Sequence changes in a minibinder against a DUF4864 protein

The target is a DUF4864 domain-containing protein from unclassified Halobacteriales.

Target sequence: MDDPTETADYPIASAPTPAPDDGPAAALRRQLDALADDGTPTDDAGIETAYNFASPAIRRRTGSYDRFARLLRSPRYAPLVDHVEAVTGPLERDWNDATRRVTVTGPDGRTRTYEFRLSPATTGPFRNCWQTDAVVVV

Starting binder: MSEEERKEIGELIEDAIASLMFEGKLSDKIMKELAEILGMPPDARFSETDKPIKENFKDDPELMALLEELKEAAAEEDAEEEEQ

Here is the predicted structure of the unmutated complex.
């Protein structure tokens, strides 16, 4: 069975991708920086970055970039897009699992806290690079 | 059903789908809110319920499509739990 995340639609060529020299804090920071300015350099650039950093499990559940992007703009996750401030808590790491809480202030001034869960990918083009496994609303 | 109520229900369904996709589970709060709106029993799984969803929204194809999407997503989550 082929992994659907190995299609020509992944990674999004115009957006940053995970790097082997990045630890979990850097992998998270790059996503947050991109999401904070989603329209630069092109529309949805931040969401495209988040998709490139999404683990195979998230990509498999969402099935496509278009669905990923739609759901990231749902009211539950929309505060991440174009957030005006992000405050990170301590990075907690146990071997290949890292978590970090992020409190964002969305463009409308509301705050929401997320717990990002990350691990190194075991398959795919970014194997051994840190990717996001889950974004839990706290 | 008013347009505002329809919008609120659609947004809650999208949040439920997003919770399954990005958290890997449906939050208890979203489940409770959906069950109240859909008239479901407190312990019902969306993957197992068919009748209340169809009767409540049969005249709204956009909401029905979202509800079917939620049902499919919940069924995939249930299958993953059994494999673990």
């Amino acid at each position: 069975m082929d992994d659907p995340t190995e299609t020509a639609d992944y990674p999004i060529a115009s957006a940053p991708t995970p790097a082997p020299d990045d630890g979990p804090a850097a992998a998270l920071r790059r996503q947050l920086d991109a999401l904070a300015d989603d329209g630069t350099p092109t529309d949805d650039a931040g969401i495209e970055t988040a998709y490139n950093f999404a683990s195979p499990a998230i990509r498999r559940r969402t099935g496509s970039y278009d669905r990923f992007a739609r759901l990231l703009r749902s009211p539950r996750y929309a505060p991440l897009v174009d957030h005006v401030e992000a405050v990170t808590g301590p990075l907690e790491r146990d071997w290949n699992d890292a978590t970090r809480r992020v409190t964002v202030t969305g463009p409308d001034g509301r705050t929401r806290t997320y717990e990002f869960r990350l691990s190194p990918a075991t398959t795919g083009p970014f194997r051994n690079c840190w990717q996001t496994d889950a974004v839990v609303v706290v | 059903m008013s347009e505002e109520e329809r919008k609120e229900i659609g947004e809650l369904i999208e949040d439920a789908i997003a919770s399954l996709m990005f958290e890997g589970k449906l939050s208890d709060k979203i489940m409770k809110e959906l069950a109240e709106i859909l008239g479901m029993p407190p312990d019902a799984r969306f993957s197992e319920t068919d009748k209340p969803i169809k009767e409540n929204f049969k005249d709204d194809p956009e909401l029905m499509a979202l509800l079917e999407e939620l049902k499919e997503a919940a069924a995939e989550e249930d299958a993953e739990e059994e494999e673990q």

All structures and the effects of each sequence change are inferred by computation, not measured.

Round 1 gives the binder methionine in place of Ala18, aspartate in place of Glu23 and aspartate in place of Glu80. The variant underperforms badly in silico, with no reliable binding mode. In the starting design's first helix, Ala18 rests against target Leu71 and Tyr77, while Glu23 forms a salt bridge with target Arg76 and hydrogen bonds to Tyr77 and the Val137 backbone. Methionine may crowd its site, and aspartate may not reach.

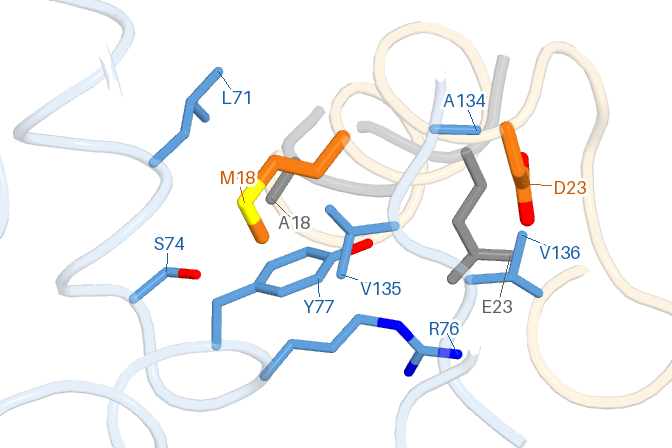
Aspartate 23 and methionine 18 near target Leu71, Arg76 and Tyr77, with old side chains gray, new ones orange and target residues blue. These views use one predicted model apiece and draw its polar contacts as dashes; the description keeps to bonds found in a majority of the models.

Round 2 brings asparagine in place of Asp15, isoleucine in place of Leu20, valine in place of Ile30 and glutamine in place of Glu81. This design outperforms the start in silico and becomes the parent sequence. First-helix positions 15 and 20 keep their hydrogen bonds, to the target's Arg76 backbone and Arg61 respectively. Val30 only grazes Arg76, Gln81 is uninvolved, and Glu23 loses its bond to target Val137. The contacts do not explain the gain.

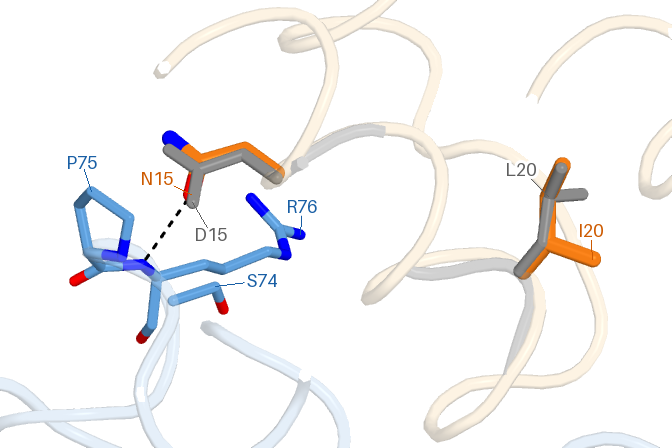
Asparagine 15 and isoleucine 20, with target Ser74, Pro75 and Arg76.

Round 3 has histidine in place of Glu14 and leucine in place of Glu23. In silico it falls far below the parent sequence, and its placement is uncertain. Glu14, in the first helix, only brushes the target here. The likelier cause is leucine, which can neither pair with target Arg76 nor hydrogen bond to Tyr77.

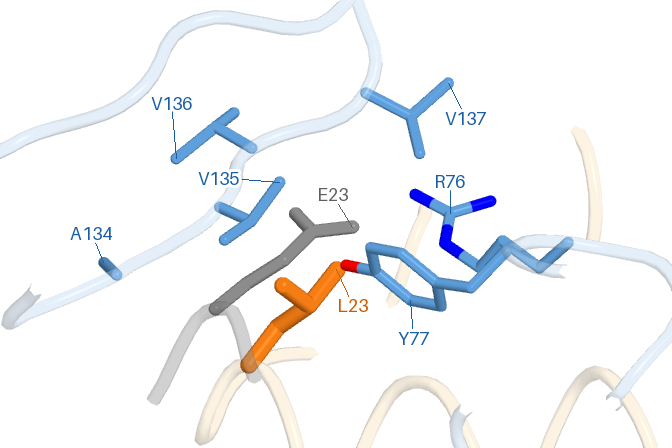
Leucine 23, overlaid on the parent's pose, near target Arg76, Tyr77 and Val136.

Round 4 combines tyrosine in place of Phe22, aspartate in place of Glu23 and lysine in place of Ser27. It underperforms heavily in silico and cannot be positioned reliably. Phe22, in the first helix, nestles among target Ile58, Phe68, Leu71, Leu72 and Tyr77, largely nonpolar surroundings that may not accept a hydroxyl. The shorter acid and a positive loop residue near target Arg76 could also hurt.

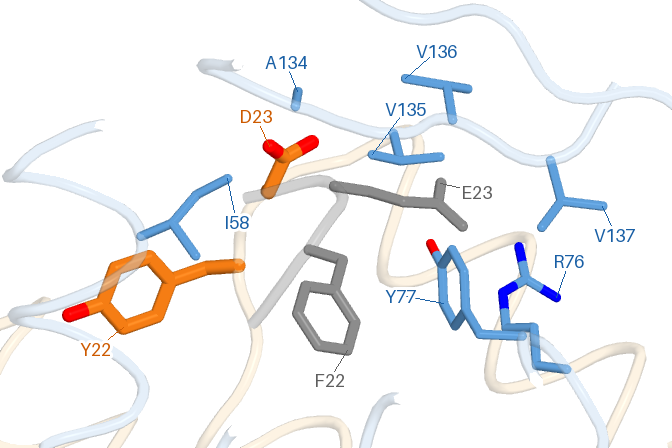
Tyrosine 22 and aspartate 23, overlaid on the parent's pose, near target Ile58, Arg76 and Tyr77.

With leucine in place of Glu14 and glycine in place of Lys58, round 5 performs about level with the parent sequence in silico and is not kept. Leu14 settles against target Leu71 and Ser74, and binder Ser27 gains a hydrogen bond to target Arg76. The binder's loop position 58 makes no lasting contact either way. Added contacts need not improve a design.

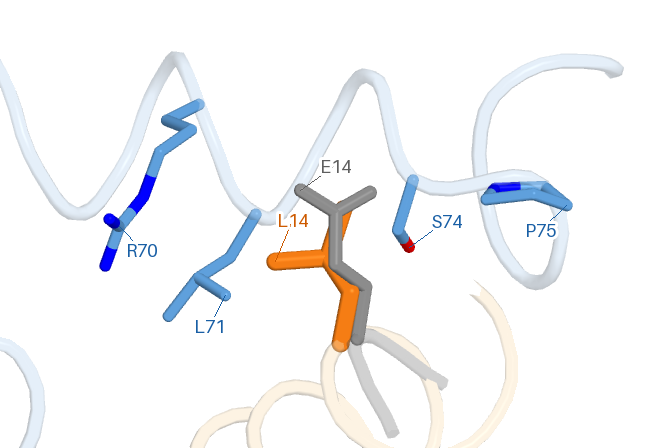
Leucine 14 beside target Arg70, Leu71, Ser74 and Pro75.

Round 6 puts asparagine in place of Glu23 and glutamine in place of Glu69. The pair underperforms sharply in silico. Asn23 keeps the hydrogen bond to target Tyr77 and the contact with Val136, but the Arg76 salt bridge disappears. In the fourth helix, Gln69 gives up salt bridges with target Arg67 and Arg70. Charge pairing appears important, although the two losses cannot be weighed separately.

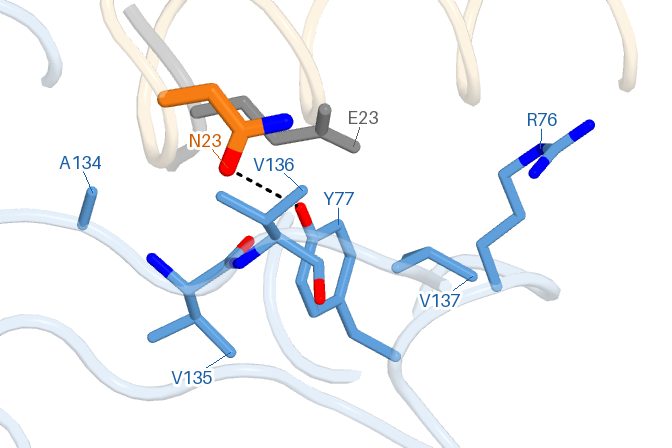
Asparagine 23 near target Arg76, Tyr77 and Val136.

Round 7 introduces serine in place of Glu11, methionine in place of Ile20, leucine in place of Phe22 and lysine in place of Gly24. The result is severe underperformance in silico, with no dependable pose. In the parent sequence, first-helix Glu11 touches target Pro75 and loop residue Gly24 lies near target Arg61, which might repel a lysine. Leucine may also fill the phenylalanine's site poorly.

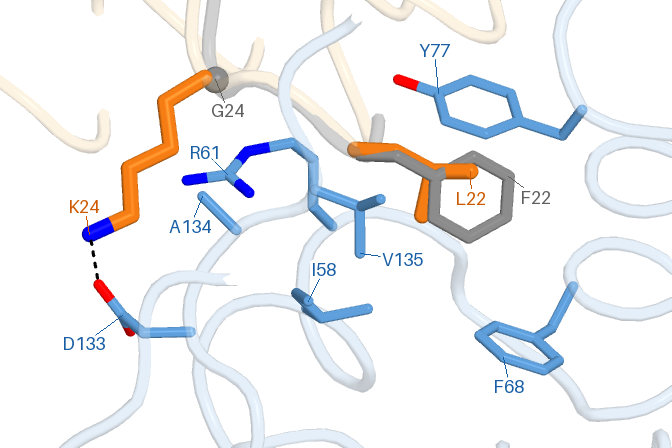
Leucine 22 and lysine 24, with target Ile58, Arg61, Phe68 and Tyr77.

In round 8 the binder carries methionine in place of Ala18, lysine in place of Glu23 and aspartate in place of Glu69. It underperforms by a wide margin in silico, and no trustworthy complex emerges. Lysine reverses the charge that pairs with target Arg76, aspartate shortens the reach toward Arg67 and Arg70, and methionine adds bulk by Leu71. Any of these could contribute.

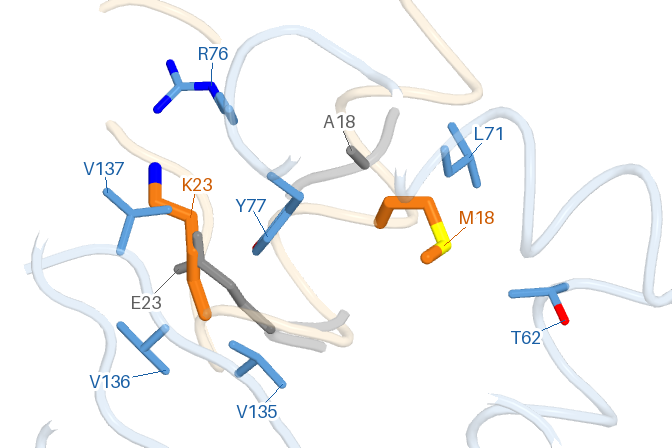
Lysine 23 and methionine 18 near target Leu71, Arg76 and Tyr77.

Round 9 uses leucine in place of Ala18, tyrosine in place of Met21 and leucine in place of Glu69. In silico, it greatly underperforms. Leu18 adds contact with target Arg76, but first-helix Tyr21 loses the methionine's contact with Arg67 and backbone hydrogen bond to Arg61. Leu69 cannot form salt bridges. Binder Glu11 and Asn15 lose touch with target Pro75, suggesting that the larger residues shift the helix. A new salt bridge from binder Glu80 to Arg61 does not compensate.

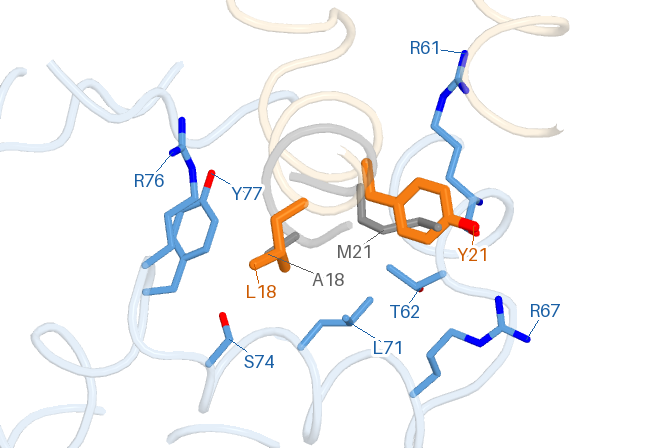
Tyrosine 21 and leucine 18 against target Arg61, Thr62, Leu71 and Tyr77.

Round 10 tests threonine in place of Glu11, lysine in place of Glu69 and glutamate in place of Ala73. The parent sequence far outperforms it in silico. Thr11 still touches target Pro75, and Glu73, in the fourth helix, merely skims target Arg61. Lys69 replaces the salt bridges with a positive charge beside target Arg67, so repulsion is a plausible cause.

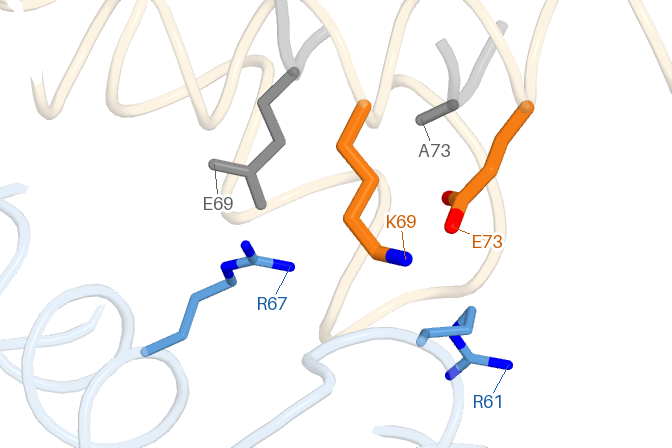
Lysine 69 and glutamate 73 with target Arg61 and Arg67, the old binder overlaid on the new pose.

Round 11 places glutamate in place of Asp50 and histidine in place of Asn56. The design outperforms the parent sequence in silico and takes over that role. Both positions lie in the third helix, without lasting target contact before or after. Binder Glu23 regains its hydrogen bond to the target's Val137 backbone, but so it does in rounds 9 and 10, leaving the gain unexplained.

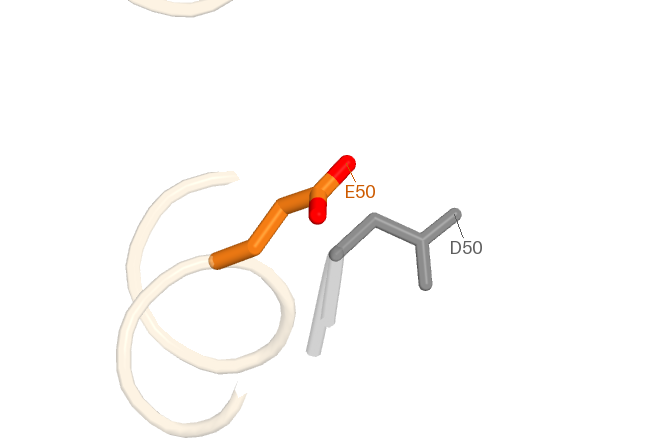
Glutamate 50, with no target residue close enough to draw.

Round 12 has aspartate in place of Asn15, phenylalanine in place of Ala18, threonine in place of Ser19 and alanine in place of Phe22, all in the first helix. It underperforms steeply in silico. Ala22 keeps the backbone hydrogen bond to target Val135 but loses Ile58, Phe68 and Leu72. Phe18 does not take up those contacts, lying instead against target Arg70, Leu71 and Ser74, while Thr19 trades Arg76 for Tyr77. Asp15 gains a salt bridge to Arg76, which probably cannot offset the lost hydrophobic packing.

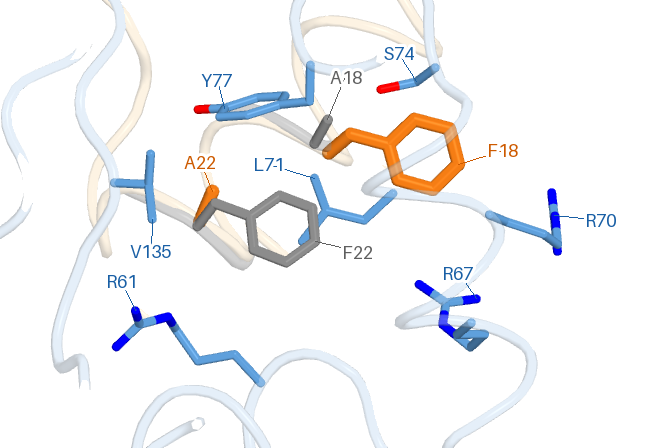
Alanine 22 and phenylalanine 18 near target Arg70, Leu71, Tyr77 and Val135.

Round 13 alters the fourth helix, with arginine in place of Leu66, proline in place of Glu69 and arginine in place of Ala73. A large drop in performance follows in silico. Arg66 brings like charge close to target Arg70, and Arg73 finds no steady partner. Proline removes the salt bridges from position 69 and may also distort the helix.

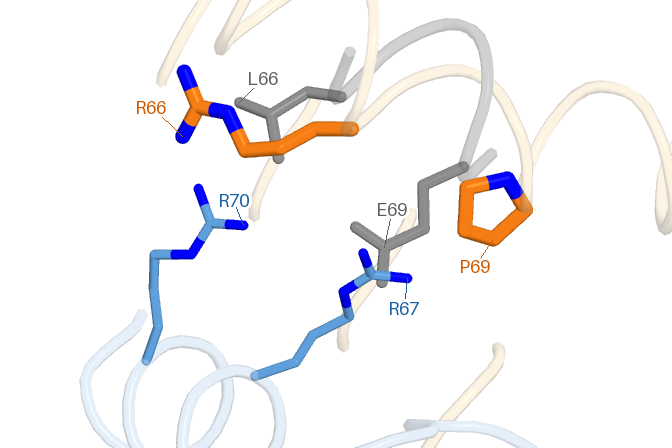
Proline 69 and arginine 66 with target Arg67 and Arg70, the old binder overlaid on the new pose.

Round 14, with phenylalanine in place of Asn15 and leucine in place of Ile17, underperforms substantially in silico. Phe15 still lies against target Pro75 and Arg76, but the hydrogen bond to the Arg76 backbone is gone. Leu17 keeps its contact with target Leu71, while neighboring Ala18 loses its own. A bulky ring in place of a small polar group may unseat the first helix.

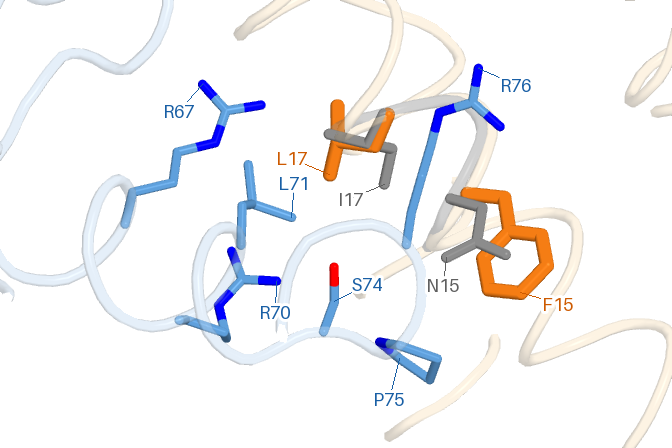
Phenylalanine 15 and leucine 17 near target Leu71, Pro75 and Arg76.

Round 15 brings isoleucine in place of Asn15, tryptophan in place of Met21 and valine in place of Glu23. It trails the parent sequence badly in silico, with no credible placement. Isoleucine and valine lack the polar groups that engage target Arg76 and Tyr77. Rigid tryptophan may not fit where flexible methionine lies among target Arg61, Thr62, Arg67 and Leu71.

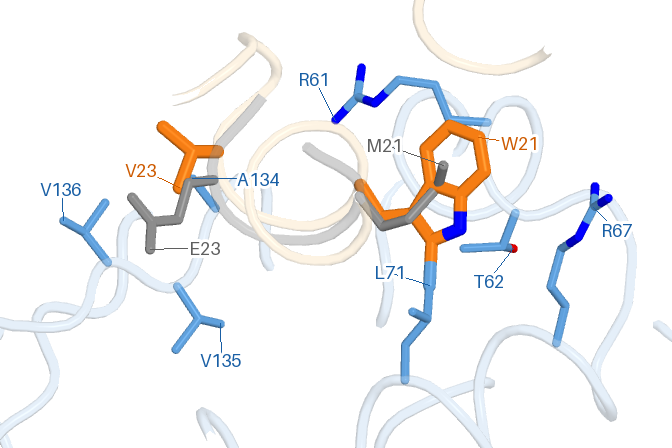
Tryptophan 21 and valine 23, with target Arg61, Thr62, Leu71 and Val136.

Round 16 combines glutamate in place of Lys29, isoleucine in place of Ala74 and glutamate in place of Ala75. It outperforms the parent sequence in silico, and all three swaps carry forward. Glu29, in the second helix, just reaches target Arg76, while the two fourth-helix positions stay off the interface. Binder Glu23 again loses its bond to target Val137. A more negative binder may suit this arginine-rich surface, but the contacts offer little explanation.

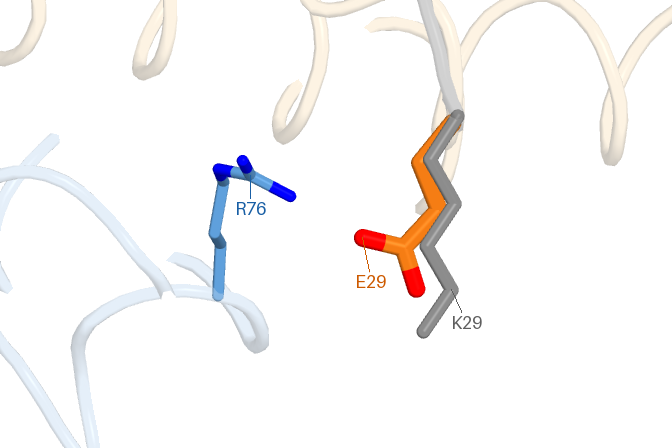
Glutamate 29 and target Arg76.

Round 17 has tryptophan in place of Asn15, glutamate in place of Met21, glutamine in place of Gly24 and glutamate in place of Ser27. In silico the variant underperforms by a long way. Glu21 gains a salt bridge to target Arg67, and Gln24 leans on Arg61. However, positions 15 and 27 lose their hydrogen bonds to target Arg76, and Glu23 loses its salt bridge there. Disrupting that network probably outweighs the gains.

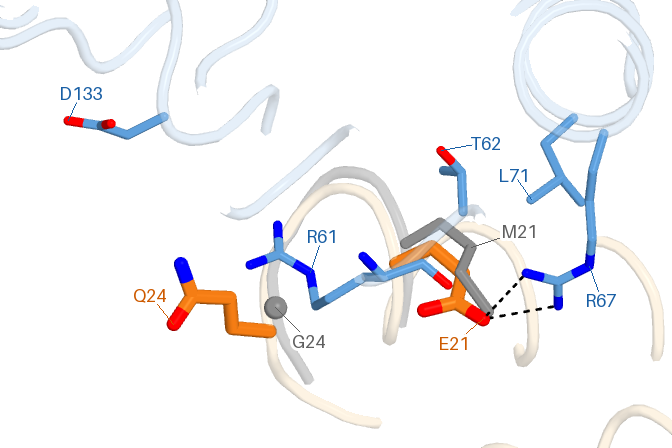
Glutamate 21 and glutamine 24 near target Arg61, Thr62, Arg67 and Leu71.

The best design comes from round 16 and carries the swaps of rounds 2, 11 and 16. It far outperforms the start in silico, and its interface is predicted with confidence.

Final binder: MSEEERKEIGELIENAIASIMFEGKLSDEVMKELAEILGMPPDARFSETEKPIKEHFKDDPELMALLEELKEAIEEEDAEQEEQ

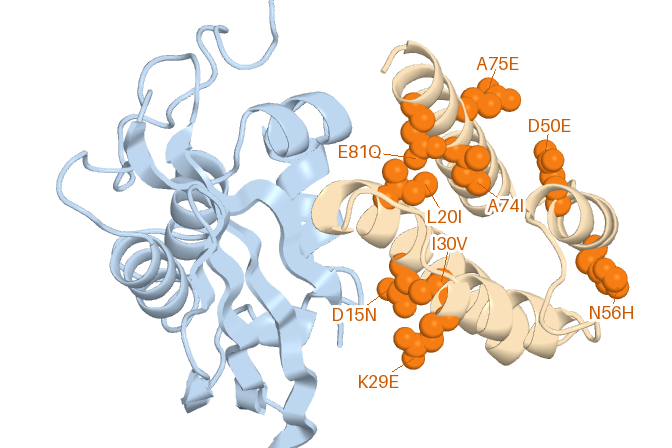
The final complex, with the target pale blue, the binder pale orange and side chains that differ from the start as orange spheres.

Because every round changes several residues, preferences at single positions remain inferences. The predictions favor a hydrophobic center on the binder's first helix: Phe22 among target Ile58, Phe68, Leu71, Leu72 and Tyr77, flexible Met21 beside it, and small Ala18 against Leu71 and Tyr77. Around that center they favor long acidic side chains, with binder Glu23 pairing with target Arg76 and binder Glu69 with target Arg67 and Arg70. Binder position 15 seems to suit a small polar residue that hydrogen bonds to the Arg76 backbone, asparagine in the best design.

The predictions disfavor replacing Phe22, adding bulk at binder positions 15, 18 or 21, shortening or neutralizing either key glutamate, and placing positive charge near the target's arginines. The designs that improve leave the hydrophobic center and both key glutamates intact, making only conservative or peripheral swaps.